Antibody recognition of an actinomycete SCP orthologue domain

An aspartate at the start of the last helix marked this site on a bacterial SCP orthologue domain-containing protein from Actinomycetaceae. Around it lay alanines, an isoleucine and several arginines. The binder was an antibody Fv, with heavy (HC) and light (LC) chains each numbered sequentially; residues outside those chains belong to the target.

Target: MPGTIESHQAMPLLARAAAGETLEADQARTAARFALRELAQRHPGRSVEVRVPFAGAVQILPGPSHRRGTPPNVVEMAIGVFVDLCVGRSTWDEAVAAGEVSASGVRASLSGLVPLYGDAILARWR

Starting Fv: VH: EVQLQQSGAEIVRSGASVKLSCAASGFIYGFELMHWVKQRPEQGLEWIGWIYTSIGLVAYAPKFQGKATMTADTSSNTAYLQLSRLTSEDTAVYFCNGDYVKSRDEYGNYWGQGTTLTVSS VL: DVLMTQTPLSLPVSLGDQASISCRSSQSALYRRGHSFFEWYLQKPGQSPKLLIYKASKRSSGVPDRFSGSGSGTDFTLKISRVEAEDLGVYYCFQPSEFTDTFGGGTKLEIK

The two are predicted to dock like this:
């Protein structure tokens, strides 16, 4: 299965990042692309766009999509910031307070949506 | 309020198959792993397996390989356990148990109410 | 596979006593972040199990501080500092592993 191969590539990288390891650029990009896709799979919709430069972008959450006269809801951050949020090394509030995320729009927030990966799954990829 | 609602009690003939369900409510976006656990009358807990619900990755205890099949439907936030070739050894209460990541420092773990399966001859 | 030995099988107590339950695993529960991935559950009669302790020592939300978990690697202990009536039931340890998870055999905490 393509998803199984991708998880075998990405999950060890996410587990290493969760443990505090700084990933090489191509590894960090691989982990971030996988996590972006999982974020969209868990929260399907088009009301918020999540951008992670060099890894990709996804749209998430049900509700009204951007339309004429309404600014889009956009969240943007670097790969390392996104991976840290996904594996729980930082919280959304910490990343916002540190100025590490760019959020535009009243619903542009990942609060309650990250982390994606807790110790329940990360520990399986020791 | 978070709940895992399991399907109702089943009486099924020996040799048949059954499919049990576990539907999540309240925290649609939160469950990472769903476990299935067997408890025979007046006995301890046996782990059947887990399913990583977003992509369908599974792990089974060796005793249940070939007996149990776990699936999930993320659009309905429902996990399923199918048991095949039922025997009296399969008569038990079956629980679903969901692992939930609330935050970096908070781990949620929720159990369904259990489904009683009775296998008749 | 992982062999989990949980002792004692039965633990009679008086209310207010301290109680101690042990699990020994054939496989280390340590993982990359330096914590042991090890859990304790309580099942009261006629109820579903409830998580008490995760990561060997962290209390789940709503669990009173009289419950404490300790240990690392292969040896783990659950302690109850002052047993109350609501604590009676069967306690199970649980060890997630790479691809096989294991419950202990259970310890029935009951009144003398």
């Amino acid at each position: 299965m393509p998803g199984t191969i991708e998880s075998h590539q990405a999950m060890p990288l996410l587990a290493r990042a969760a443990a505090g390891e700084t990933l090489e650029a191509d590894q960090a990009r691989t982990a971030a692309r996988f996590a972006l896709r999982e974020l969209a799979q868990r929260h399907p919709g088009r009301s918020v766009e999540v951008r992670v430069p060099f890894a990709g972008a996804v749209q998430i959450l049900p509700g009204p999509s951007h339309r004429r006269g309404t600014p889009p809801n956009v969240v943007e951050m670097a790969i390392g910031v996104f991976v840290d949020l996904c594996v729980g090394r930082s919280t959304w509030d910490e990343a916002v307070a540190a100025g590490e995320v760019s959020a535009s729009g009243v619903r542009a927030s990942l609060s309650g949506l990250v982390p994606l990966y807790g110790d329940a799954i990360l520990a399986r990829w020791r | 309020e978070v709940q895992l609602q399991q399907s109702g009690a089943e009486i099924v003939r020996s040799g048949a198959s059954v499919k049990l369900s576990c539907a999540a409510s309240g925290f649609i976006y939160g469950f990472e792993l769903m476990h299935w656990v067997k408890q025979r009358p007046e006995q301890g807990l046996e782990w059947i397996g887990w399913i990583y619900t977003s992509i369908g990755l599974v792990a089974y205890a060796p005793k249940f390989q070939g007996k149990a099949t776990m699936t999930a439907d993320t659009s309905s936030n429902t996990a399923y356990l199918q048991l095949s070739r039922l025997t009296s050894e399969d008569t038990a209460v079956y629980f679903c148990n969901g692992d939930y990541v609330k935050s970096r420092d908070e781990y949620g773990n929720y159990w369904g109410q259990g489904t009683t399966l009775t296998v008749s001859s | 596979d992982v062999l989990m030995t949980q002792t004692p099988l039965s633990l009679p107590v008086s209310l207010g006593d301290q109680a101690s339950i042990s699990c020994r695993s054939s496989q280390s529960a340590l993982y990359r972040r330096g914590h042991s991935f090890f859990e304790w559950y309580l099942q009261k009669p006629g109820q579903s199990p409830k998580l008490l302790i995760y990561k060997a020592s962290k209390r789940s939300s709503g669990v009173p501080d009289r419950f404490s978990g300790s240990g690392s690697g292969t040896d783990f202990t659950l302690k109850i500092s002052r047993v109350e009536a609501e604590d009676l039931g069967v306690y199970y340890c649980f060890q997630p592993s790479e691809f096989t998870d294991t419950f202990g055999g259970g310890t029935k905490l009951e009144i003398k």

All structures here were modelled, so every effect on binding is a prediction rather than a measurement. Each candidate was built on the baseline, the best design up to that point, and compared with it.

1. LC F37V shrank a CDR-L1 ring that lay against D119, A120 and A123. The substitution was predicted to be neutral and was not kept. Valine only grazed A123, while LC H35 replaced LC Y31 as a hydrogen-bond partner of D119. Adjustments nearby may have offset the missing ring.

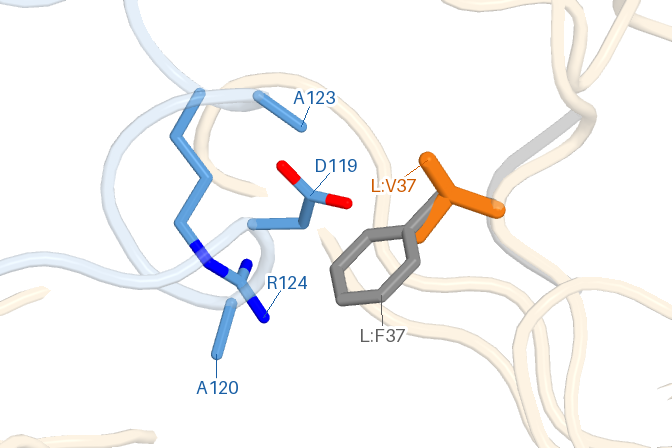
LC F37V near D119, A120, A123 and R124, with the old side chain gray, the new one orange and target residues blue. Throughout, dashed lines are the polar contacts of just the one model drawn; the discussion ignores those that don't recur across predictions.

2. HC Y52I/S54A and LC D101Y replaced three polar residues. HC Y52 had hydrogen-bonded to E38 and R42 and touched I121, HC S54 had bonded to E38, and LC D101 had formed a salt bridge with R124. The candidate underperformed badly in silico and was discarded. No reliable pose emerged; losing both hydroxyls and the charge pair was a plausible cause, although their shares could not be separated.

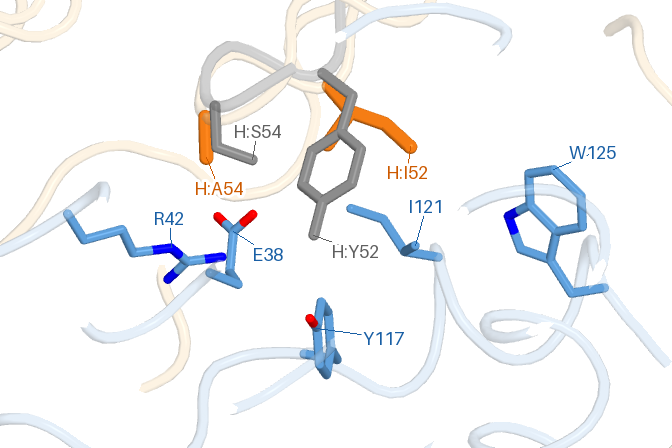
HC Y52I/S54A with E38, R42, Y117, I121 and W125.

3. LC S97T added a methyl group to a CDR-L3 serine that brushed R124 and R126. Predicted binding was essentially unchanged, and serine stayed. Threonine kept only a faint contact with R124, apparently giving the methyl little to do.

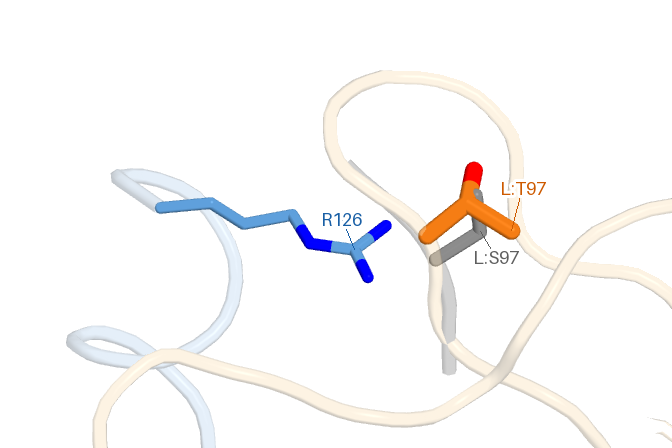
LC S97T beside R126.

4. HC W50F/I55T/Y107L reduced three side chains. The tryptophan had rested against I121 and R124, the isoleucine had skimmed S7 and Q41, and the tyrosine had just reached A120. The set was computed to be strongly unfavorable and was dropped. The complex could not be placed with confidence. Loss of the broad indole surface was one possible reason, but no candidate isolated it.

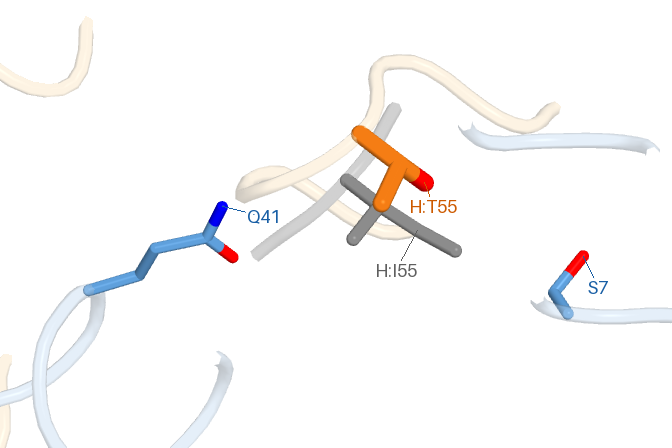
HC I55T near S7 and Q41, superimposed on the earlier pose.

5. HC E32D shortened a CDR-H1 residue that hydrogen-bonded to the G118 backbone and touched I121. The effect was predicted to be neutral, so glutamate remained. Aspartate bonded to the A120 backbone instead and contacted G118, A120 and I121. Either acid seemed to suit this helix start, where backbone amides are typically free to donate hydrogen bonds.

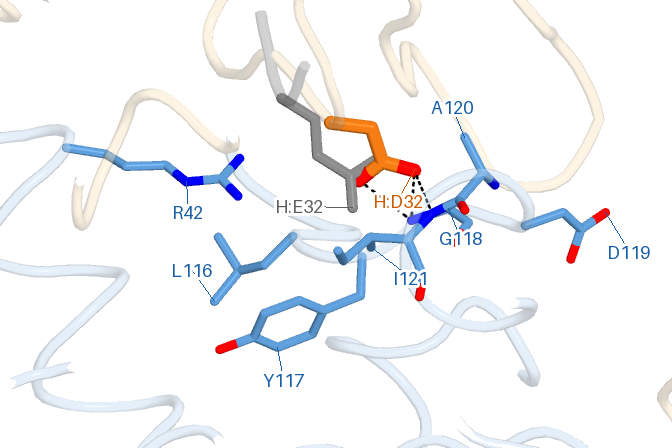
HC E32D with R42 and the L116–I121 segment.

6. HC Y29T/L33V accompanied LC R33H. HC Y29 had leaned on R42 and H43, HC L33 on A120, and LC R33 on A18 and A19 while pairing with D119. The combination was predicted to diminish binding sharply and was rejected. No dependable pose was found. All three replacements had less reach, and the largely uncharged histidine would be a poor partner for D119, but the cause remained unresolved.

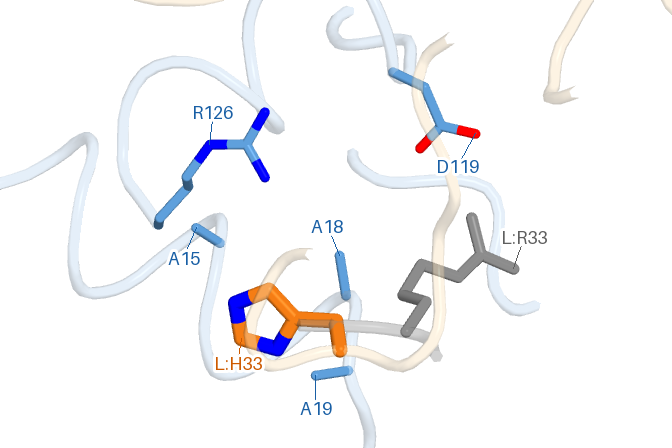
LC R33H near A15, A18, A19, D119 and R126, overlaid on the earlier pose.

7. LC R32F exchanged a CDR-L1 arginine that touched A15, R16, A19 and R126 and hydrogen-bonded to the backbone of W125 and R126. The modelled interface improved, and this candidate became the baseline. Phenylalanine settled against A15, A18, D119, L122, A123 and R126. Filling this largely nonpolar patch between helices, and removing a positive charge near target arginines, probably outweighed the lost hydrogen bonds.

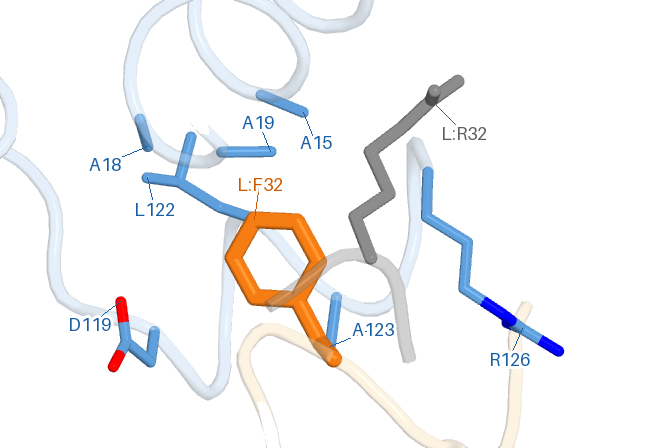
LC R32F among A15, A18, A19, D119, L122, A123 and R126.

8. HC I55L/L57I and LC P96L altered the margins of the interface. HC I55 had lightly touched S7, F34 and Q41, HC L57 had met G3 and W125, and LC P96 had grazed R124. The candidate performed like the baseline in silico and was set aside. HC L55 rested on F34, HC I57 added P2, and LC L96 lay against R124, while HC V101 lost Y117. These nonpolar exchanges seemed to redistribute contact without net benefit.

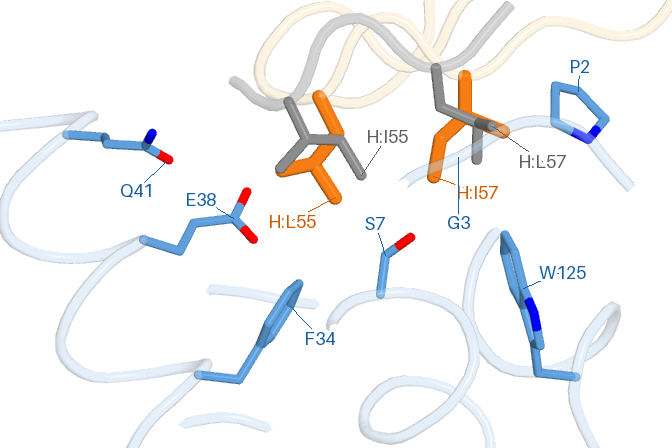
HC I55L/L57I with P2, G3, S7, F34, E38, Q41 and W125.

9. HC S54A/R104K came with LC F32V. The serine had bonded to E38, the CDR-H3 arginine had touched T91 and paired with E94, and the phenylalanine had filled the patch around L122. The modelled interface deteriorated severely, and the baseline stood. Alanine touched E38 without a hydrogen bond, lysine made no lasting contact despite retaining the charge, and valine reached only D119 and A123. Any of these losses could have contributed.

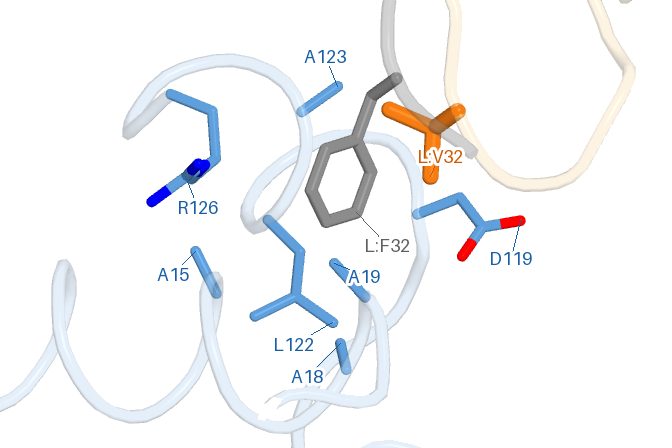
LC F32V with A15, A18, A19, D119, L122, A123 and R126.

10. HC S54T/L57I was combined with LC S60Y. HC S54 had bonded to E38 and HC L57 had touched G3 and W125, whereas LC S60 had no persistent target contact. The set was predicted to boost binding, and all three substitutions were carried forward. Threonine preserved the E38 bond, isoleucine merely brushed G3, T4 and S7, and tyrosine stayed clear of the target. Elsewhere, HC L33 gained contact with R124. Threonine's branching may have steadied the loop, but the contacts neither explained the gain clearly nor singled out a substitution.

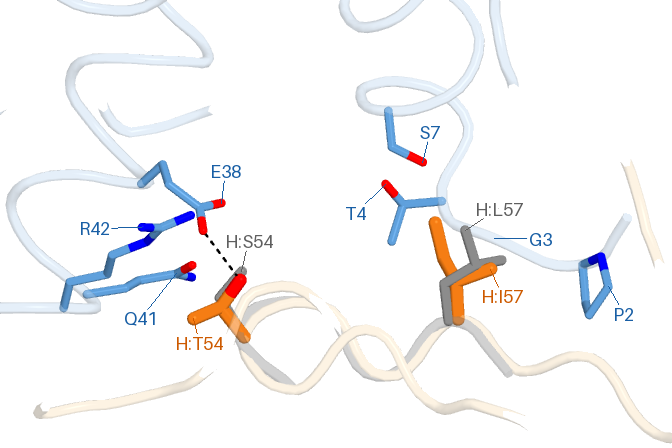
HC S54T/L57I with P2, G3, T4, S7, E38, Q41 and R42.

11. HC G30I placed a side chain at a CDR-H1 position that had made no stable contact. It was computed to be neutral and was not adopted. Isoleucine reached R42, but HC Y29 lost H43, HC L33 lost R124, and HC Y52 lost its bond to E38. Gains and losses presumably cancelled.

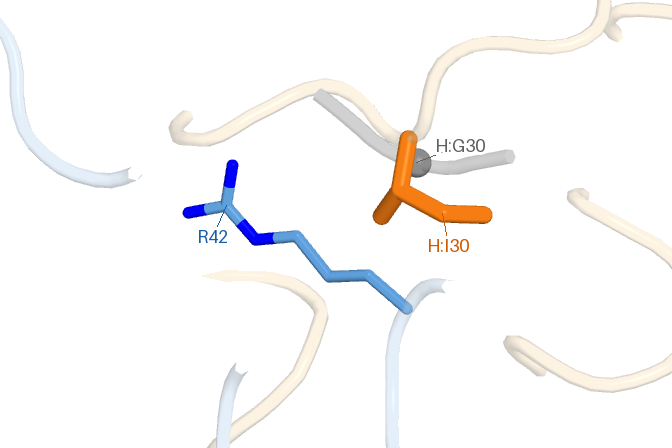
HC G30I beside R42.

12. HC Y52I was joined by LC R33N/S97D. The tyrosine had bonded to E38 and touched I121. The arginine had paired with D119, touched A19 and bonded to the A18 backbone, albeit near the like-charged R89. The serine's backbone had bonded to R124. This candidate was predicted to be highly deleterious and was abandoned. Isoleucine contacted I121 and W125 but left E38, asparagine held only a hydrogen bond to D119, and aspartate paired with R126. That new salt bridge apparently could not compensate for the losses.

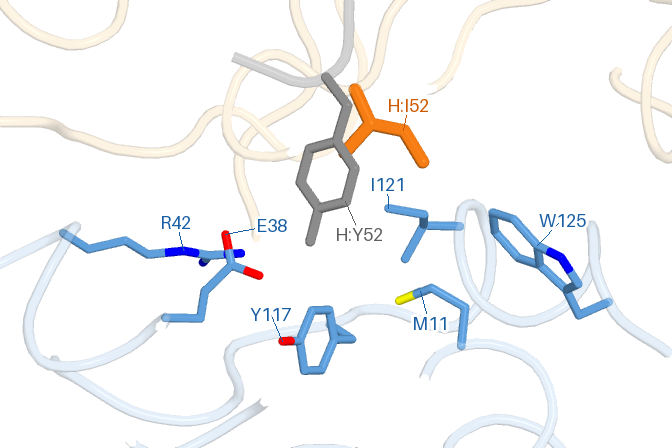
HC Y52I with M11, E38, R42, Y117, I121 and W125.

13. HC G30I/I55L/K102V changed one residue that rested on F34, the isoleucine, and two that did not engage the target. The modelled interface was no better or worse, and none was retained. HC I30 again met R42, HC L55 kept F34, and HC V102 grazed P115. As in candidate 11, contacts from HC Y29 to H43 and HC L33 to R124 disappeared, again suggesting an even trade.

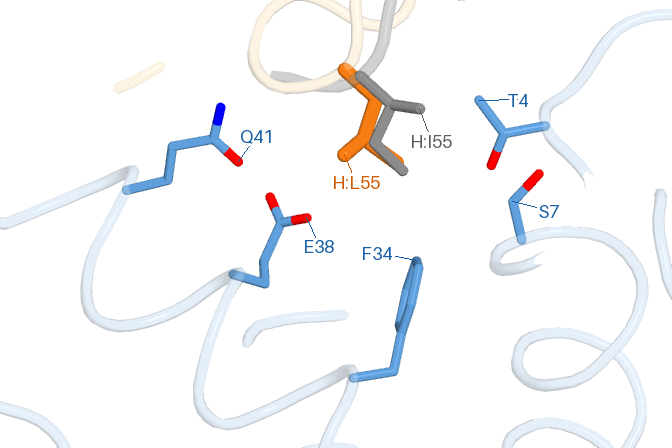
HC I55L with T4, S7, F34, E38 and Q41.

14. HC V101P replaced a CDR-H3 valine that lay along P115, Y117 and G118. The substitution was computed to be unfavorable, and valine was kept. Proline made only glancing contacts with R42 and the P115–G118 loop. Its ring, which constrains the backbone, probably prevented the close fit that valine achieved.

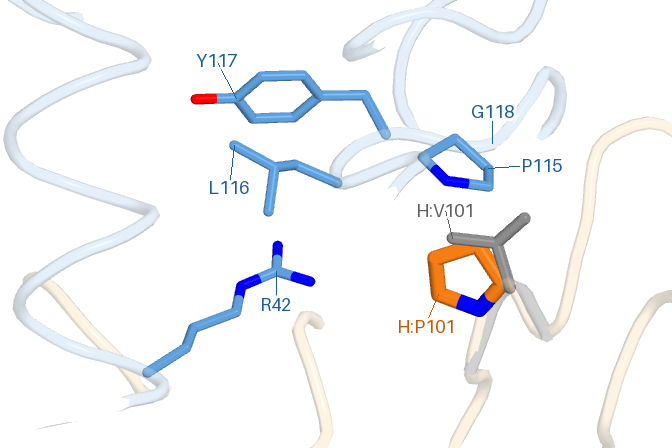
HC V101P with R42, P115, L116, Y117 and G118.

Candidate 10 was the best overall. Carrying HC S54T/L57I and LC R32F/S60Y, it far outperformed the starting Fv in silico, and its interface was modelled with confidence.

Final Fv: VH: EVQLQQSGAEIVRSGASVKLSCAASGFIYGFELMHWVKQRPEQGLEWIGWIYTTIGIVAYAPKFQGKATMTADTSSNTAYLQLSRLTSEDTAVYFCNGDYVKSRDEYGNYWGQGTTLTVSS VL: DVLMTQTPLSLPVSLGDQASISCRSSQSALYFRGHSFFEWYLQKPGQSPKLLIYKASKRYSGVPDRFSGSGSGTDFTLKISRVEAEDLGVYYCFQPSEFTDTFGGGTKLEIK

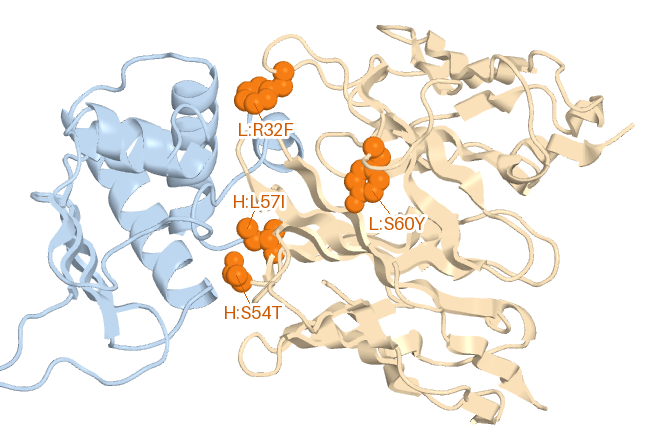
The final complex, with the target pale blue, the binder pale orange and substituted side chains as orange spheres.

The predictions favored nonpolar packing flanked by well-matched polar partners. Single substitutions gave the clearest evidence: phenylalanine over arginine at LC 32, against A15, L122 and A123; valine over proline at HC 101, along the P115–G118 loop; and either acid at HC 32, facing the helix backbone.

The favored models also placed hydroxyls at HC 52 and 54 for E38, arginine at LC 33 and lysine at LC 55 for D119, arginine at HC 104 for E94, and acids at LC 101 and 98 for R124 and R126. These were either left untested or changed only in combinations, so their individual worth was less certain. LC 37 tolerated a smaller side chain, and added contacts at the margins brought little. Above all, the predictions argued against removing the E38 hydrogen bonds or shortening the arginines that reached D119 and E94, since every combination that did so fared much worse.